The target was the HTH-type transcriptional repressor YcgE from Enterobacterales.

Target sequence: MPQHSTDTVCGLVGVLPETLRRWRRAGLITPPGPAGYSDNQLTRALCVREMTSGGHTLFDIHTAFNWPSVALPGGWACREEDMLHLLAHNTDADVDRELQMMNTDYCGDDYVNRYLRPLNLWLRTDLSEGAARRQQRFHSAVVSQWERLALASQRRSTVPLFLEAVSVTDETEIWMEAIRLNGQGFRVEVAADASGIPAVAQRRFEHHLMWCGDGISASMKAAFHSSLEAGEPIMLTGTNTGLPSQISLMAASA

Starting minibinder: MRILVRRFRPDPGLRVDLVFTISEDEDFPYLEIEVEVPFHGRRFPTDRTFDVIVSRKNADRVIDSQTRRFLRLFSVDPEEEVKRR

A model of the two together, with the target as the first chain:
């Protein structure tokens, strides 16, 4: 009977090893045997991934596994409301602790795309009293989380990636993308030069991602084209949520 | 639209298909990467995809670098994978 290593399970499920350990400690997945995880344990891990993608807590998922007639409580909207409450009423330590838990309990892509980005958008557009303070507290907590992740990634065998942020007006977006890429197993080096002067000519990385915020300047577009003509493995991605519509709009506008 | 598939086995009981979908937009072709695992007759998603703009000139290099990334994520030795071919 084939047995699966921790790295294989993490690769298939799309999570870092610390997330898989967290799921085991929550009782969602039984410990592996000496030879690794069984097919049944892999199936369970994939089910946990599917349910966490709905934004349900690990406690509620555990309950649903043990009492299948119980409906799962609300998902991402509830997670986001909890954080907005903390930003309004609790300490920075409580906010930081919650962000750490959320980053550990969920895969990096879900954490950033389903939780951080919607929170950032809501906070940025909030016109109520105290909104600027709550936005600044969130920004500072995201920066602090990135700094901790960047330090931790130096201690692991990780894949180097150069993240070049271009024309980004909301600095929090840069750090959220760095957090997302860290969750994919990269050791991210960030160059946040919004001046439009390309860093591409100064560096050589196997993985080079240009992340374009509000648009791409003529000089940066020319530098990207020059790198493409040279056959460099540079990649360009758009803003916010998804690439297909953003990339298509950028390609058509040439 | 071009579709390229790179296959490897992290262990004898599993096959992983890296599916690269390349648009044929001549100025800014984009690359979509999907990870597919046929497991007990079902496809399970893994969210390690990139949807990025590449060029026709660098697409093969990007595909090769992403293939090496996934081999590393699954702890598959590229040299041993070559020997098995």
């Amino acid at each position: 009977m084939p047995q699966h290593s921790t790295d294989t399970v993490c690769g298939l499920v799309g999570v870092l090893p610390e997330t898989l350990r967290r799921w085991r400690r929550a009782g969602l997945i039984t410990p592996p045997g000496p030879a690794g995880y069984s097919d049944n344990q892999l199936t369970r891990a994939l089910c946990v991934r599917e349910m966490t993608s709905g934004g349900h807590t690990l406690f509620d998922i555990h309950t649903a596994f043990n009492w299948p007639s119980v409906a799962l409580p609300g998902g991402w909207a509830c997670r986001e409301e909890d954080m907005l409450h903390l930003l309004a009423h609790n300490t920075d330590a409580d906010v930081d602790r919650e962000l750490q838990m959320m980053n550990t309990d969920y895969c990096g892509d879900d954490y950033v795309n389903r939780y951080l980005r919607p929170l950032n958008l809501w906070l940025r557009t909030d016109l109520s009293e105290g909104a600027a303070r709550r936005q600044q507290r969130f920004h500072s907590a995201v920066v602090s989380q990135w700094e901790r992740l960047a330090l931790a990634s130096q201690r692991r065998s990780t894949v180097p990636l150069f993240l070049e942020a271009v024309s980004v007006t909301d600095e929090t977006e840069i750090w959220m993308e760095a957090i997302r890429l860290n969750g994919q197993g990269f050791r991210v080096e960030v160059a946040a030069d919004a001046s439009g002067i390309p860093a591409v000519a100064q560096r050589r990385f196997e993985h080079h991602l240009m992340w374009c915020g509000d648009g791409i300047s003529a000089s940066m577009k020319a530098a990207f084209h020059s790198s493409l003509e040279a056959g460099e493995p540079i990649m360009l991605t758009g803003t916010n949520t998804g690439l297909p519509s953003q990339i298509s709009l950028m390609a058509a506008s040439a | 639209m071009r579709i390229l598939v790179r296959r490897f086995r992290p262990d004898p009981g599993l096959r992983v298909d890296l599916v690269f979908t390349i648009s044929e937009d001549e100025d800014f072709p984009y690359l979509e990467i999907e990870v597919e695992v046929p497991f007990h007759g079902r496809r399970f998603p893994t969210d390690r995809t990139f949807d990025v703009i590449v060029s026709r000139k660098n697409a093969d290099r990007v595909i090769d670098s992403q293939t090496r990334r996934f081999l590393r994520l699954f702890s598959v030795d590229p040299e041993e994978e070559v020997k098995r071919r």

All structures and binding effects here are computed estimates that would still need checking at the bench.

## Variant 1: D11->L, R61->Q

Binder loop residue D11 hydrogen-bonded to target H4, and R61, on the binder's helix, to the backbone of target G231. As a result of these changes, predicted affinity fell sharply, and the starting design remained the parent. No reliable pose emerged, so contacts could not explain the drop or single out either change.

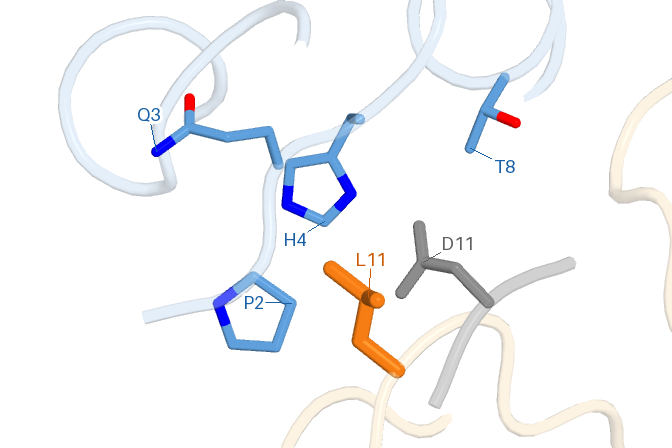
D11->L near target P2, H4 and T8, with the old side chain gray, the new one orange and target residues blue. Dashes in these pictures mark polar contacts in a single prediction; a bond that most other predictions lack is treated as absent in the text.

## Variant 2: S65->R, R69->L

On the binder's helix, S65 rested against target E206, while R69 hydrogen-bonded to target Q184 and lay against F186. With both changes applied, predicted binding was greatly reduced, and the pair was discarded. The binder could not be placed with confidence. Leucine cannot reproduce arginine's side-chain hydrogen bond, but extra bulk at 65 may also have mattered.

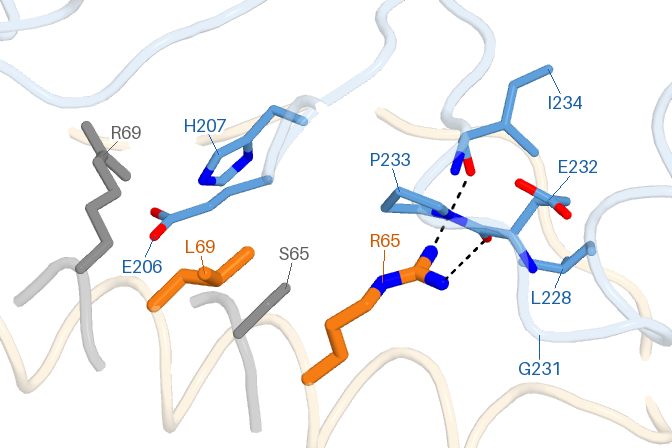
S65->R and R69->L with target E206, H207 and P233.

## Variant 3: D47->I, R68->A

D47, on the binder's fourth strand, formed a salt bridge with target R49 but sat near the like-charged D110. Binder R68 only grazed target E206. Owing to these changes, the modelled complex weakened, and the parent stayed. I47 touched target G14, and A68 had no lasting partner. Losing the salt bridge possibly outweighed any relief from repulsion, though neither change was tested alone.

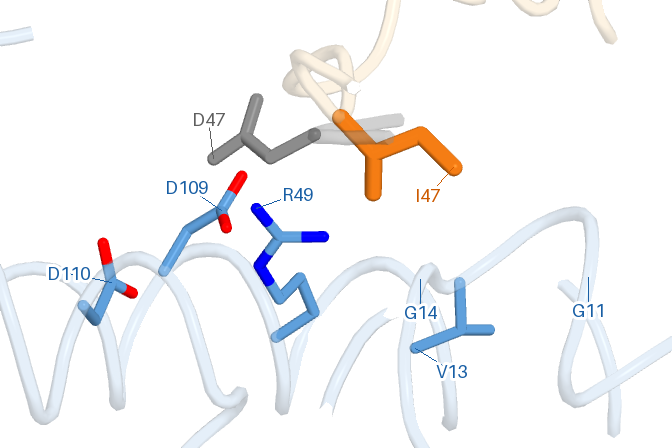
D47->I with target G14, R49 and D110.

## Variant 4: D25->W

D25 sat in a binder loop without a consistent target contact. The D25->W variant was one to drop, predicted to bind far worse. Tryptophan found no partner either, so local contacts did not explain it. Binder D47 lost its salt bridge, and binder R48 and N58 each lost a bond to the target backbone, suggesting an indirect effect.

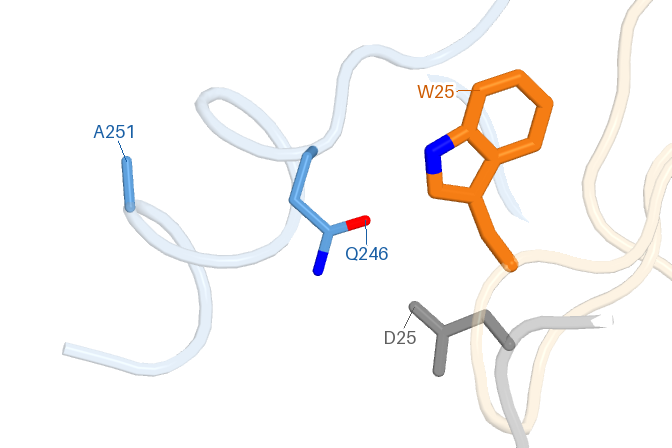
D25->W with target Q246 and A251.

## Variant 5: P45->I, D47->E

On the binder's fourth strand, P45 had no stable partner, while D47 paired with target R49. As a result of the two changes, computed affinity decreased, and neither was kept. I45 stayed unengaged, and E47 merely brushed target R49 and D109, so keeping the charge did not keep the bridge. Binder I53 also lost its backbone bond to target L236, perhaps because the strand had settled differently.

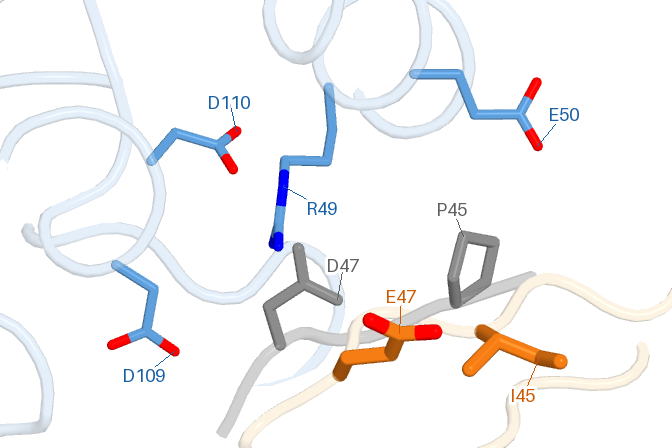
P45->I and D47->E with target R49, E50 and D109.

## Variant 6: I53->Y

Further along that strand, I53 contacted target F224, L236 and I247, and paired backbone to backbone with L236. With I53->Y applied, predicted binding was enhanced, and this became the parent. Tyrosine kept the L236 interactions, reached target T241 and L243, and hydrogen-bonded to the P244 backbone. A ring tipped with a hydroxyl probably suited this mix of hydrophobic side chains and available backbone. Binder M1 and T21 also gained contact with target L249, and binder E32 bonded to target S248.

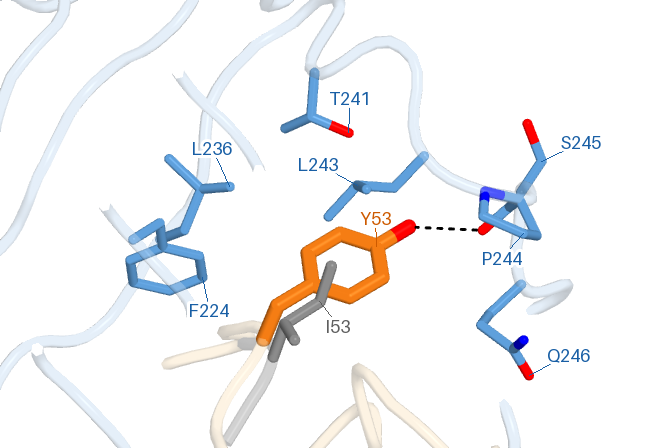
I53->Y among target L236, T241, L243 and P244.

## Variant 7: R69->S

In the new parent, helix residue R69 lay against target F186 and H207. Owing to R69->S, the complex was predicted to weaken greatly, so arginine stayed. Serine hydrogen-bonded to H207 but no longer covered F186. Arginine's long side chain likely supplied packing against these rings that a small polar residue could not replace.

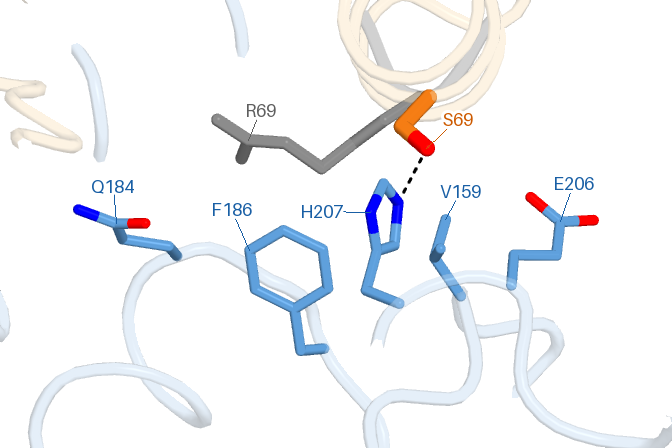
R69->S beside target F186 and H207.

## Variant 8: D25->N

Binder D25 now lightly touched target P244. The D25->N variant was a reject, with weaker binding expected. Asparagine only skimmed target Q246. Binder Y30 gained hydrophobic contacts, while binder M1 and T21 lost target L249. Since both replacements at 25 removed a negative charge, charge or loop shape may have mattered, but the contacts gave no clear answer.

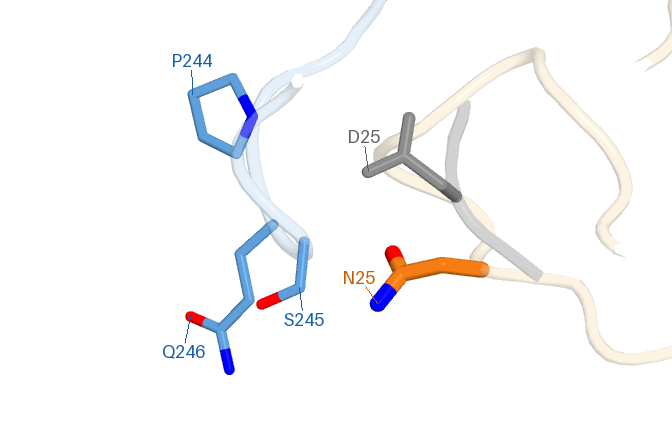
D25->N near target P244, S245 and Q246.

## Variant 9: F28->M, N58->A

Binder loop residue F28 nestled against target F224, H225 and L243, and helix residue N58 bonded to the target backbone at E232 and I234. As a result of these changes, predicted affinity dropped steeply, and the parent stood. The binder shifted, with M28 against target K221 and F224, and A58 against target P233. Losing either the aromatic ring or the amide's hydrogen bonds could have been responsible.

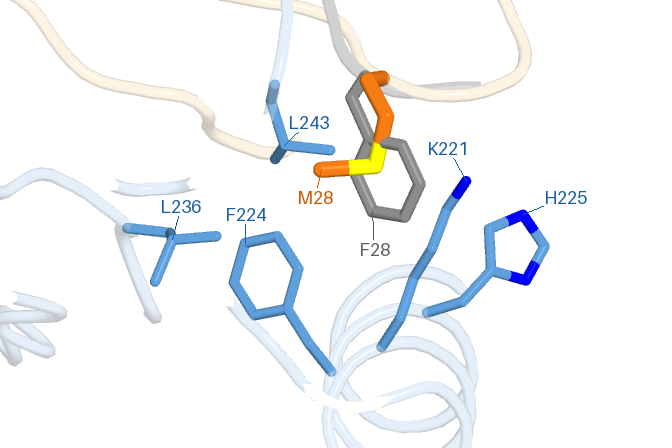
F28->M with target K221, F224, H225 and L243.

## Variant 10: T46->L

T46, on the binder's fourth strand, leaned on target L12. With T46->L applied, modelled binding was reduced, so threonine was retained. Leucine reached only the same L12, while binder T21 and E32 lost target L249 and S248, respectively. Threonine's beta-branched shape may have supported the strand better.

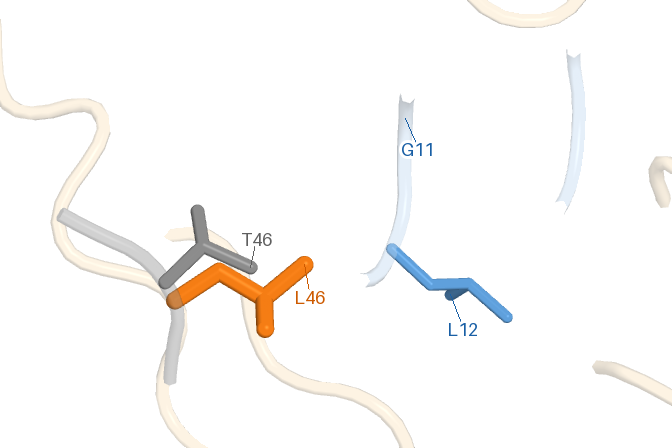
T46->L beside target G11 and L12.

## Variant 11: F74->Y, S75->L

At the end of the binder's helix, F74 covered target T8, G11 and L12, and the adjoining S75 hydrogen-bonded to target D7. Owing to these changes, the computed complex became much weaker, and both were dropped. Y74 gained a bond to the G11 backbone but left T8, while L75 held nothing consistently. Either poorer ring placement or the missing D7 bond might account for the loss.

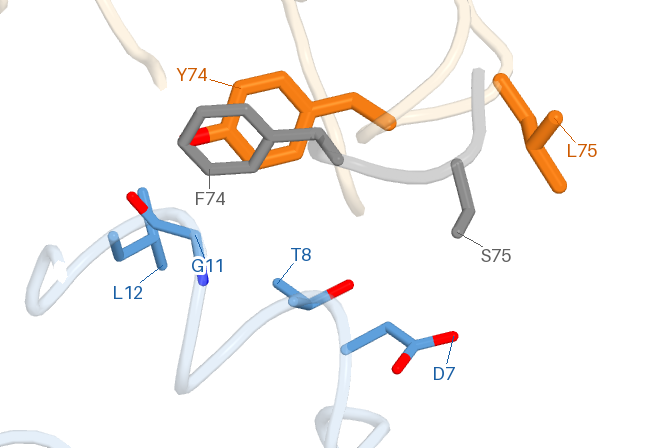
F74->Y and S75->L with target D7, T8, G11 and L12.

## Variant 12: R61->N, Q66->V

Binder R61 bonded to the backbone of target G231 and touched P233, while binder Q66 hydrogen-bonded to target H207. This variant was one to discard, with far poorer predicted binding. Neither new residue kept a stable target contact. The shorter side chains probably could not span the gap from the helix, and both are also weaker helix formers.

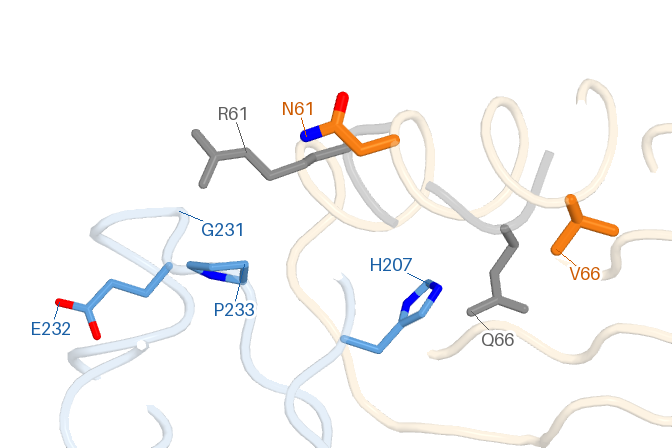
R61->N and Q66->V with target H207, G231 and P233.

## Variant 13: Y30->S, D47->L

Y30, on the binder's third strand, touched target Q246, and binder D47 still bridged to target R49. As a result of the pair, expected affinity decreased, leaving the parent in place. S30 lost touch with the target, and L47 lay against R49 without any charge pairing. The missing bridge again offered a possible reason, though removing the tyrosine ring could equally have hurt.

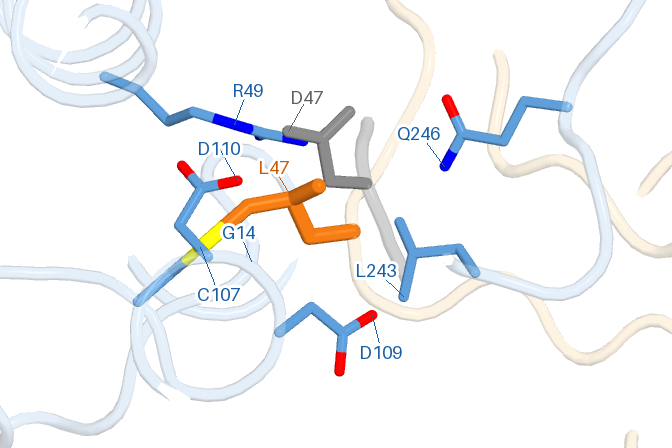
D47->L with target R49, D109 and D110.

## Variant 14: T49->I, V54->T

Binder strand residue T49 bonded through its backbone to target Q184, and loop residue V54 scarcely reached target L228 and M235. With both changes applied, predicted binding was enhanced, giving a new parent. I49 packed against target F186, and its backbone bonded to target R180. T54 met target M235 and hydrogen-bonded to the I234 backbone.

A hydrophobic group beside a ring and a hydroxyl beside backbone were both plausible gains, but their effects could not be separated. The binder also repositioned, and its D47 no longer bridged to target R49.

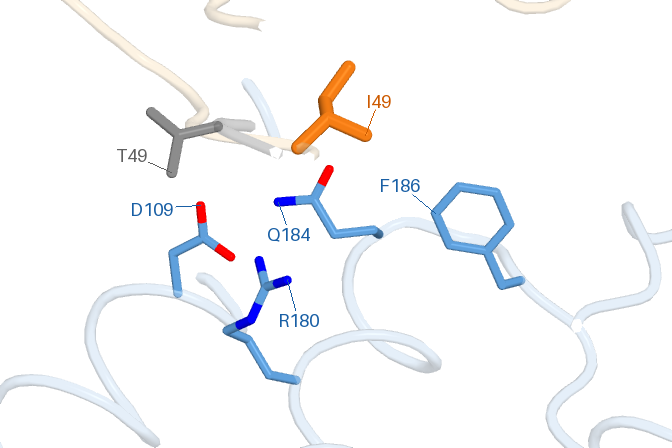
T49->I with target R180, Q184 and F186.

## Variant 15: M1->G, D47->R

In this parent, binder M1 had no settled contact, while D47 touched target Q184 and sat near the like-charged D109. The variant was a keeper, predicted to bind better, and became the parent. G1 paired backbone to backbone with target S253. R47 bonded to the backbone of target G11 and rested on G14 and Q184.

With the salt bridge already gone, replacing aspartate probably cost little and removed a repulsion. The glycine may have contributed too.

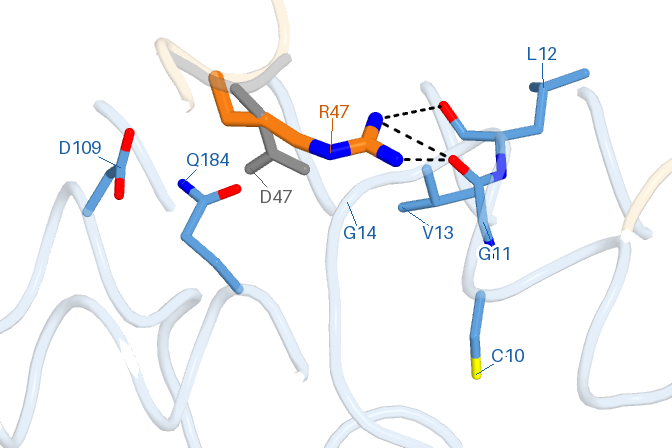
D47->R with target G11, G14, D109 and Q184.

## Variant 16: F50->L

F50, on the binder's fourth strand, sat among target L161, F186, H207 and M235. Owing to F50->L, the modelled complex weakened, so phenylalanine stayed. Leucine retained only M235, suggesting that the larger, flat ring was needed to span this mostly hydrophobic patch.

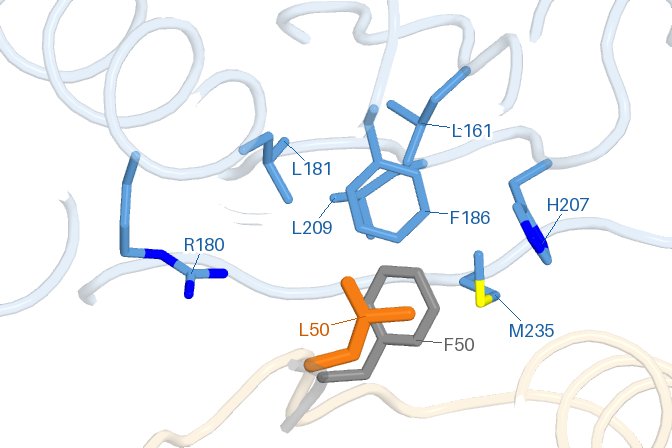
F50->L among target L161, F186, H207 and M235.

## The resulting design and its lessons

Variant 15 was the best overall, carrying M1->G, D47->R, T49->I, I53->Y and V54->T. It was predicted to bind far better than the start, with a confidently modelled interface.

Final sequence: GRILVRRFRPDPGLRVDLVFTISEDEDFPYLEIEVEVPFHGRRFPTRRIFDVYTSRKNADRVIDSQTRRFLRLFSVDPEEEVKRR

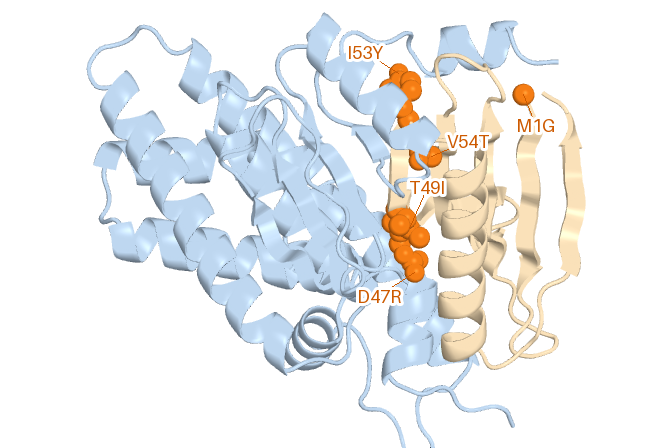
The whole final complex, with the target pale blue, the binder pale orange and side chains that differ from the start as orange spheres.

The predictions favored an interface built around the binder's fourth strand: a hydrophobic residue at 49 against target F186, an aromatic ring at 50, and tyrosine at 53 reaching the target's 241–244 loop. Threonine at 54 and, in the final pose, arginine at 47 added bonds to the target backbone. Of the retained changes, only I53->Y was tested alone.

On the binder's helix, the models preferred long polar side chains at 61, 66 and 69, facing the target's Q184, F186, E206 and H207, and phenylalanine at 74 over target T8, G11 and L12. They argued against shrinking binder F50 or R69, putting leucine at 46, or assuming D25 was free to change because it touched so little. Paired changes that swapped a hydrogen-bonding binder residue (D11, N58, Q66 or S75) for a nonpolar one were all predicted to bind far worse.